Biochemist: Which surface of the target, a Sel1 repeat family protein from Halomonas, does this 76-residue minibinder cover?

The target sequence is: MPRYPMKPCLLSLIVALAATPPSWAGNPLEAPPQGRMIDSYLAYGQFKMGRYVQAFDIWQRLAQAGDADAAFQLGVMLEDGRGTPADLEQALFYYRQASEGGSRRAAHRLAALYENGAHGLAADETLSEHYRNLAESPSPLDQAESPR

The starting binder is: DDGLTPEEREEKNKRTRKKFKKRFPVLQEKMKSGTASELEELEFYNMEYALDNVKSPDRLARILDALLNYFERERQ

Predicted complex (target, then binder):
């Protein structure tokens, strides 16, 4: 259960539109690798605290930088309507981005969505099998020491 | 990677582990008793995530150092 009420999405919109870095990286010309290394931890911590808008904002920046795990997390949040109104079409966009970036979890989720269909998404056995095969293949993420 | 000799890196890691071993039990107790501040809850979850997911002792020490430093700055 979140300890704080959700803040309005206005701040999230401003951050997304401006593409500003996190507060620890107030110097964009000096974005150190160590700072990027902890961003996934900060997003996870915000999510665990029920601060879904803040978690969404951090993961969105990471996904824009090519982080497949962050893209997967955005997909989950958009599918469930956490920190943003539920939007399956946008969730699918991020799941596909994550799957293309090697996210095994995203491929598993896409396979499940196409197997059964969902509201606004027709079942498709061919796509389901495609993503199931991707989820079972070796992933670049299995070779990285990135946090999960 | 940070320009440290192996001996300097080991000494830094030992210092980080010592700081973590003092700090983390305090966070655990505050979480358990419901007295953790908002910032302390975030600190706890970040450290918990690192402990659960980072297997290399050297990488874990580096991540914990970054987290300890970040949250010390945020408390200022």
């Amino acid at each position: 259960m979140p300890r704080y009420p959700m803040k309005p999405c206005l701040l999230s919109l401003i951050v997304a539109l401006a593409a500003t870095p996190p507060s620890w990286a107030g110097n964009p010309l000096e974005a150190p690798p160590q700072g990027r290394m902890i961003d996934s931890y900060l997003a996870y911590g915000q999510f665990k605290m029920g601060r879904y808008v803040q978690a969404f904002d951090i993961w969105q920046r990471l996904a824009q930088a090519g982080d497949a795990d962050a893209a997967f997390q955005l997909g989950v949040m958009l599918e469930d309507g956490r920190g943003t109104p539920a939007d399956l079409e946008q969730a699918l966009f991020y799941y596909r981005q994550a799957s293309e970036g090697g996210s095994r979890r995203a491929a598993h989720r896409l396979a499940a969505l196409y197997e059964n269909g969902a509201h606004g998404l027709a079942a498709d056995e061919t796509l389901s099998e495609h993503y199931r095969n991707l989820a079972e293949s070796p992933s670049p993420l299995d070779q990285a020491e990135s946090p999960r | 990677d940070d320009g440290l000799t192996p001996e300097e890196r080991e000494e830094k890691n030992k210092r980080t582990r010592k700081k973590f071993k003092k700090r983390f039990p305090v966070l655990q107790e505050k979480m358990k008793s419901g007295t953790a501040s908002e910032l302390e809850e975030l600190e706890f979850y970040n450290m918990e995530y690192a402990l659960d997911n980072v297997k290399s002792p050297d990488r874990l020490a580096r991540i914990l150092d970054a987290l300890l430093n970040y949250f010390e700055r945020e408390r200022q």

Structural biologist: A mostly helical, largely hydrophobic stretch from target M37 to R51. The binder's second helix lies along target Y41 through R51, and its third helix covers target M37, I38, Y41 and L42. All the structures and binding effects we discuss are computed, not measured. Each variant is made from, and compared with, the best design so far, which I call the reference.

Biochemist: Suppose I introduce E38P into the binder. What happens to binding?

Structural biologist: Predicted binding decreases. Binder E38, in the second helix, rests against target M49 and R51 and forms a salt bridge with the arginine. The proline variant has no reliable bound pose. Proline removes the charge and restricts the backbone, and either could be responsible. The start remains the reference.

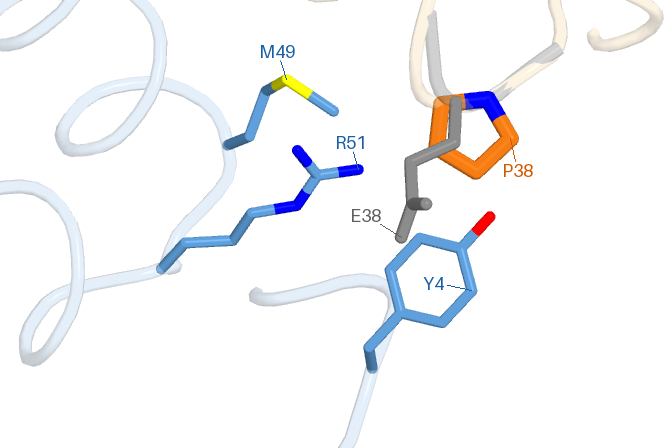
E38P laid onto the reference pose near target Y4, M49 and R51, with the old side chain gray, the new one orange and target residues blue. Here and below, any dashes link polar atoms that lie close in one sampled model; only those that persist from model to model count as bonds in the text.

Biochemist: True or false: A66L strengthens binding.

Structural biologist: False; binding is predicted to weaken. Binder A66, in the third helix, only grazes target Q34 and I38, and with leucine the binder cannot be placed with confidence. The gap may be too narrow for a larger side chain, so alanine stays.

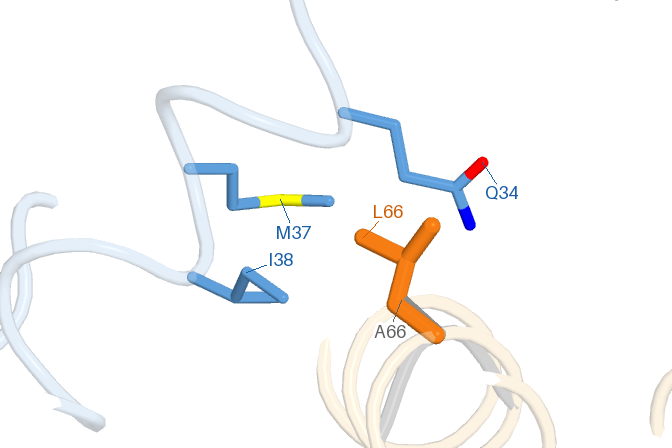
A66L on the reference pose, beside target Q34, M37 and I38.

Biochemist: Is binding enhanced by the L42V variant?

Structural biologist: No, it is greatly diminished in the prediction. Binder L42, in the second helix, sits against target G45, Q46 and M49, while valine gives no dependable pose. Glycine leaves a hollow on a helix surface, and valine may be too short to fill it. It also suits helices less well.

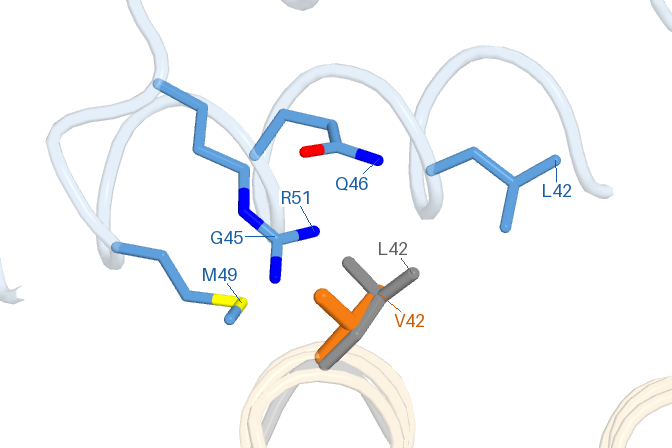
L42V on the reference pose, facing target L42, G45, Q46, M49 and R51.

Biochemist: Can I order A36Q without worrying about losing binding?

Structural biologist: Yes, binding is expected to improve. Binder position 36 is in a loop, and neither residue there keeps a steady contact with the target. Elsewhere, binder N46 gains a hydrogen bond to the backbone of target L42. That may contribute, though the contacts don't explain how the loop mutation brings it about. A36Q is carried forward in the new reference.

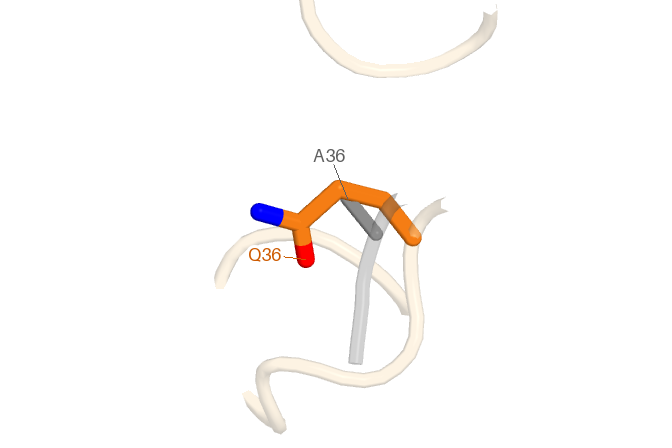
A36Q, with no target residue near enough to be drawn.

Biochemist: Does N46L cost us anything in binding?

Structural biologist: Yes, much of the predicted binding is lost. Binder N46, in the second helix, lies against target Y41 and L42 and makes that backbone hydrogen bond. Leucine is similar in size but yields no convincing complex. Its side chain cannot hydrogen bond, which suggests that the polar amide matters even among hydrophobic neighbors.

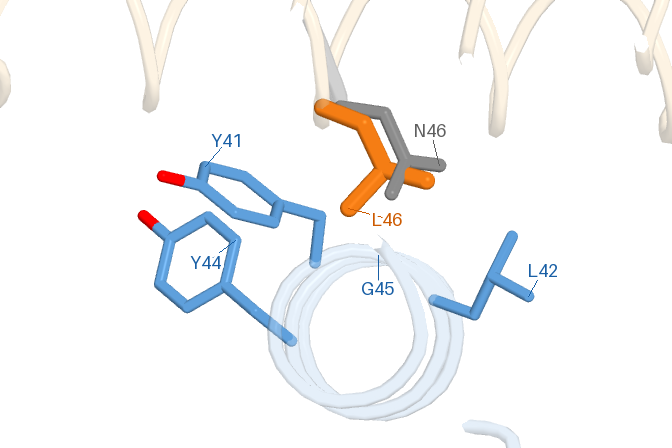
N46L on the reference pose, with target Y41, L42, Y44 and G45.

Biochemist: For the L42A variant, which way does binding move, if at all?

Structural biologist: Steeply downward, as modelled. No reliable pose remains to replace the binder leucine's contacts with target G45, Q46 and M49. Alanine favors helices, so lost reach and hydrophobic surface fit both this result and valine's better than helix preference does.

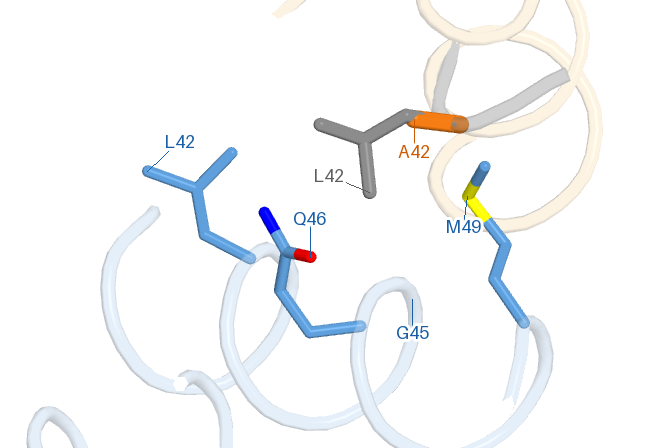
L42A on the reference pose, opposite target L42, G45, Q46 and M49.

Biochemist: And if I introduce L42N, what happens?

Structural biologist: Predicted binding falls sharply, and the binder's placement becomes uncertain. Asparagine branches much as leucine does, but it would bring an amide to the patch at target G45, Q46 and M49. Burying a polar group without suitable partners is costly, so shape alone seems insufficient.

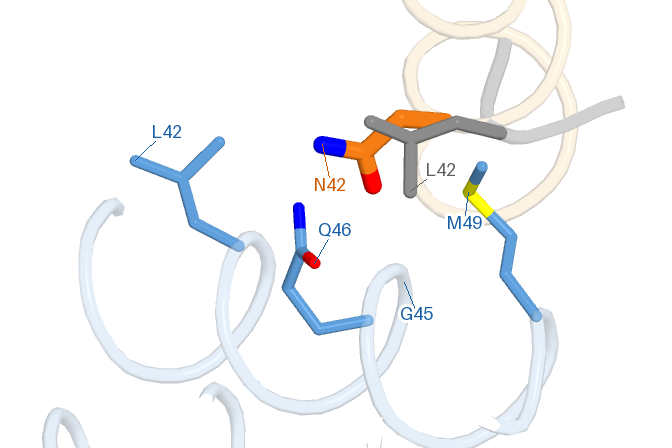
L42N with target L42, G45, Q46 and M49.

Biochemist: True or false: Y70Q strengthens binding.

Structural biologist: False; computed binding gets far weaker. Binder Y70, in the third helix, covers target I38 and L42, whereas the glutamine variant finds no trustworthy pose. A narrow, polar side chain is probably a poor substitute for a broad ring over two aliphatic residues.

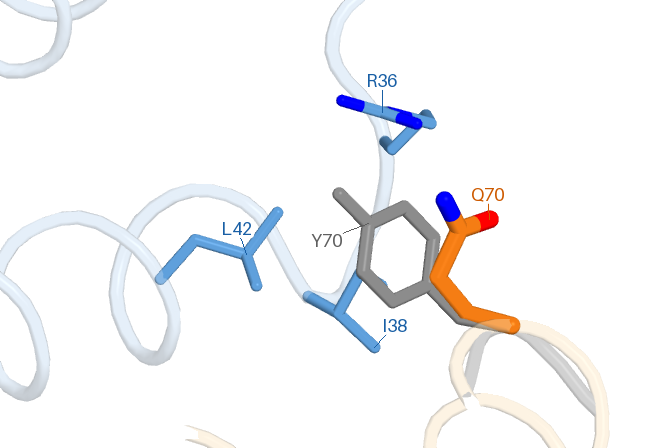
Y70Q on the reference pose, near target R36, I38 and L42.

Biochemist: Does N46E enhance binding?

Structural biologist: No, it is predicted to be much diminished, with no clear bound arrangement. Binder N46 touches target Y41 and hydrogen bonds to the backbone of target L42. Glutamate is longer, charged and unable to donate a hydrogen bond from its side chain. Leucine cannot donate one either, so that may be their shared problem.

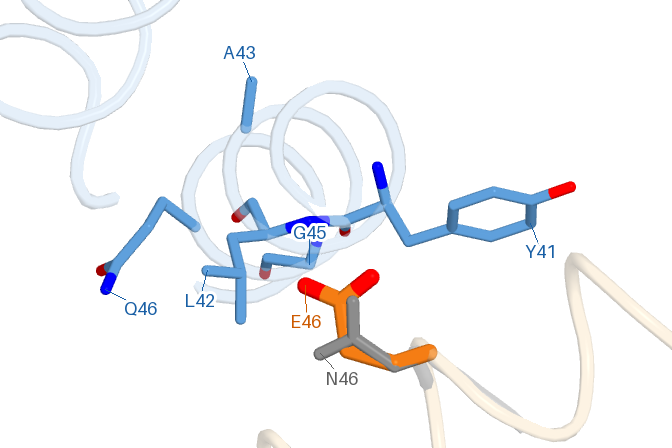
N46E on the reference pose, among target Y41, L42, A43, G45 and Q46.

Biochemist: Could I order E41F without risking binding?

Structural biologist: No, a large drop is expected. Binder E41, in the second helix, leans on target M49. Aromatic rings often pair well with methionine, yet this variant has no dependable pose. That contact alone doesn't explain so large a loss.

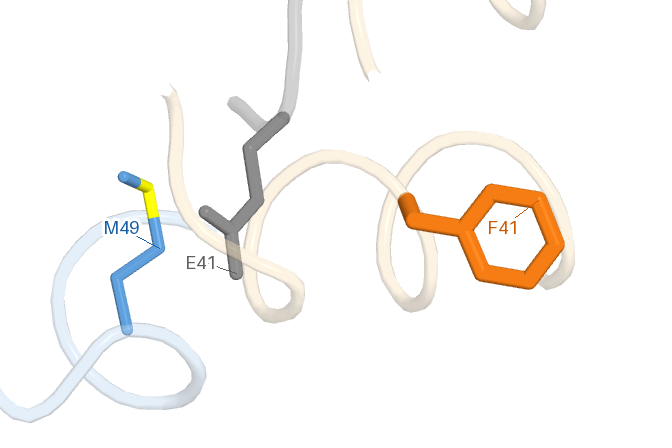
E41F on the reference pose, next to target M49.

Biochemist: Is there a binding cost to L67Y?

Structural biologist: Yes, a heavy one in the prediction. Binder L67, in the third helix, meets target I38, and with tyrosine the complex is no longer well defined. The longer, rigid ring and its hydroxyl may not fit where two aliphatic side chains nestle together.

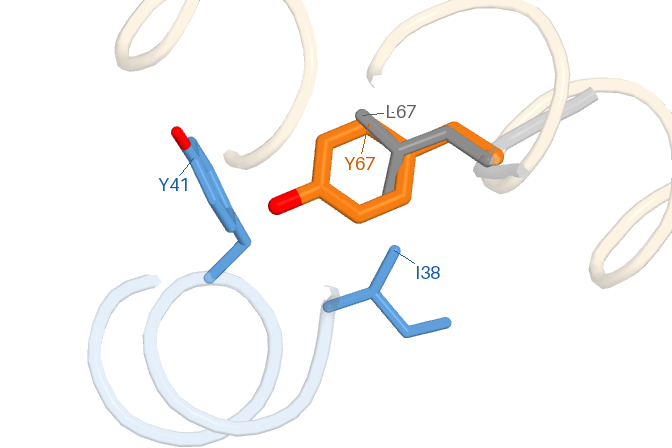
L67Y on the reference pose, beside target I38 and Y41.

Biochemist: For I63F, what is the direction of any change?

Structural biologist: Downward: modelled binding deteriorates severely. Binder I63, also in the third helix, fits against target M37 and Y41, while phenylalanine leaves the pose unresolved. Both are hydrophobic, so I suspect size or shape. The reference still carries only A36Q.

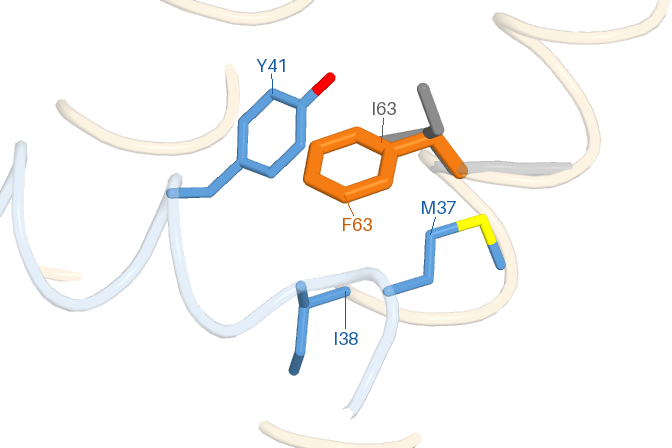
I63F on the reference pose, with target M37, I38 and Y41.

Biochemist: Say I introduce N53T. What happens to binding?

Structural biologist: Predicted binding increases. Binder N53, at the end of the second helix, has no lasting target contact, and threonine just brushes target Y41. Binder N46 also gains a hydrogen bond to the backbone of target Y41. With so light a direct contact, the benefit may come from how the helix settles. N53T joins A36Q in the reference.

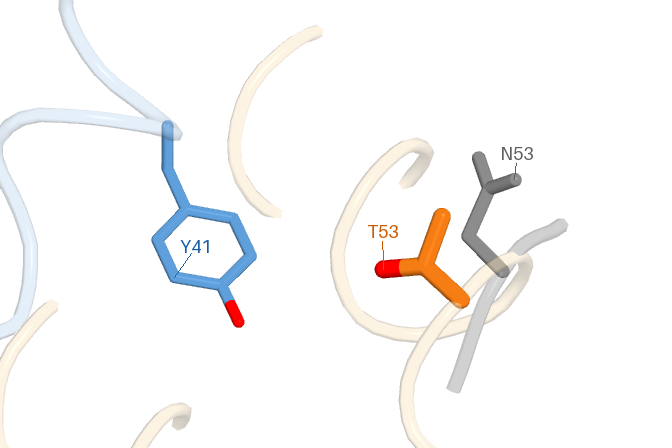
N53T beside target Y41.

Biochemist: True or false: F71L strengthens binding.

Structural biologist: False; it gets weaker in the prediction. Binder F71, in the third helix, only skims target L42, and leucine makes no steady contact. The pose shifts, and binder N46 loses its hydrogen bonds to the backbone of target Y41 and L42. The ring may help hold the binder in position, and the reference keeps it.

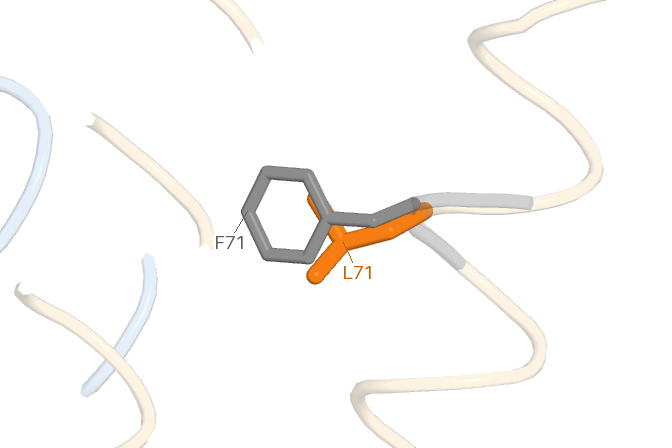
F71L with the old binder laid onto the new pose and no target residue close enough to draw.

Biochemist: Is binding enhanced by L42F?

Structural biologist: Yes, it is predicted to be enhanced. Binder F42 keeps leucine's contacts with target G45, Q46 and M49 and also reaches target L42. The pose shifts, and binder N46 loses its hydrogen bond to the backbone of target Y41. A flat ring over the glycine plausibly buries enough surface to outweigh that loss. L42F enters the reference.

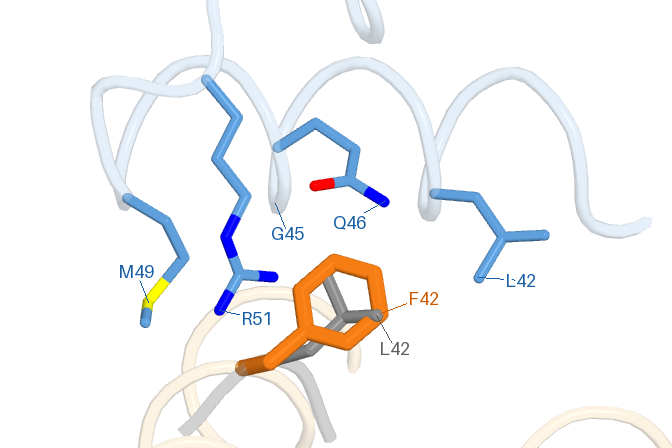
L42F facing target L42, G45, Q46, M49 and R51.

Biochemist: Can I order F42K without fear of losing binding?

Structural biologist: No, binding is expected to drop steeply. The binder's ring spans target L42, G45, Q46 and M49, whereas lysine gives no credible pose. Lysine has length, but it would put a positive charge on a largely nonpolar patch near target R51. This position seems to need both reach and hydrophobicity.

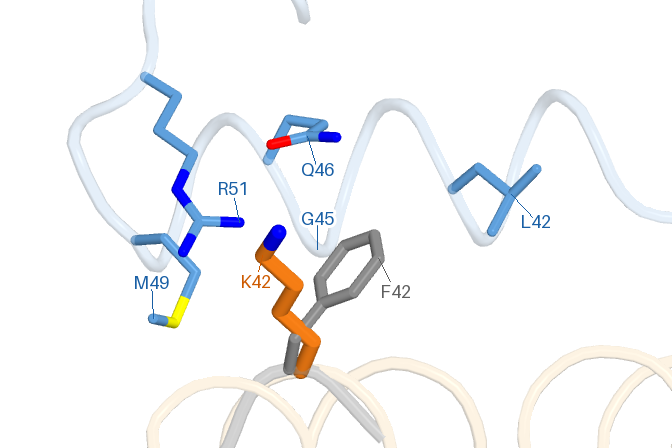
F42K on the reference pose, with target L42, G45, Q46, M49 and R51.

Biochemist: Does A50F cost us any binding?

Structural biologist: Yes, the computed loss is large. Binder A50, in the second helix, sits directly against target Y41, and the phenylalanine variant cannot be positioned reliably. A methyl group probably lets the helices approach closely, where a ring would push them apart.

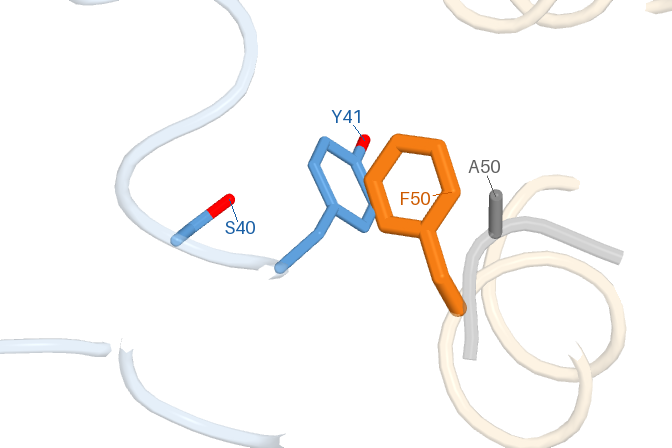
A50F on the reference pose, near target S40 and Y41.

Biochemist: For Y49L, which way does any change in binding go?

Structural biologist: Far downward, by prediction. Binder Y49, in the second helix, lies against target Y41 and Y44, and leucine still touches both. The contact partners therefore don't explain the loss, although a ring may cover those tyrosines better than leucine can. The reference is unchanged.

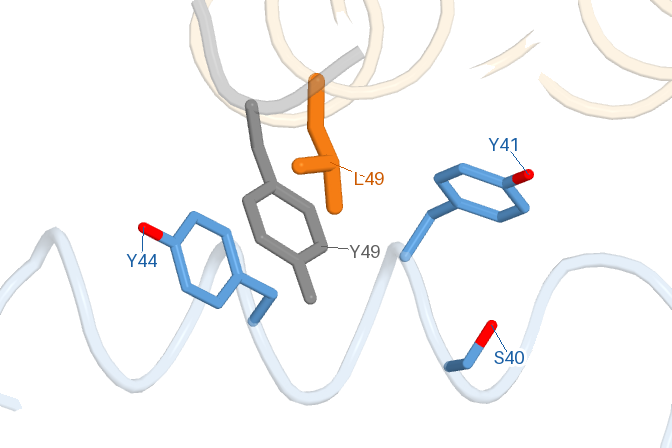
Y49L with target S40, Y41 and Y44.

Biochemist: Which design is best overall?

Structural biologist: The one carrying A36Q, L42F and N53T. Its predicted binding is far better than the start's, and its interface is modelled with confidence.

Its sequence is: DDGLTPEEREEKNKRTRKKFKKRFPVLQEKMKSGTQSELEEFEFYNMEYALDTVKSPDRLARILDALLNYFERERQ

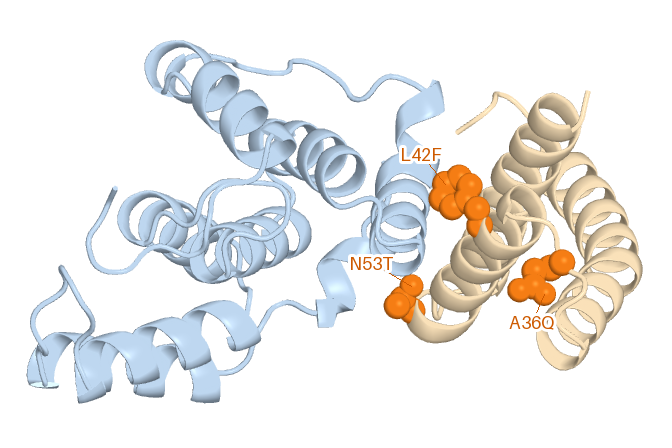
The whole final complex, with the target pale blue, the binder pale orange and the A36Q, L42F and N53T side chains as orange spheres.

Biochemist: So what does this target want from a binder?

Structural biologist: The predictions favor a closely fitted hydrophobic face with well-placed polar groups. On the binder's second helix, that means a large nonpolar residue at 42 over target G45, with phenylalanine the best of those tried. It also means asparagine at 46 to hydrogen bond to the target backbone, tyrosine at 49 and a small residue at 50 against target Y41, and glutamates at 38 and 41 beside target R51 and M49.

On the third helix, they favor aliphatic binder I63 and L67 and aromatic Y70, which together cover target M37, I38, Y41 and L42. Binder Q36, T53 and F71 are preferred too, probably for indirect reasons.

The binder changes to avoid, according to the predictions, are proline at 38, a short, polar or charged residue at 42, loss of the amide at 46, loss of the rings at 49, 70 or 71, and extra bulk at 41, 50, 63, 66 or 67.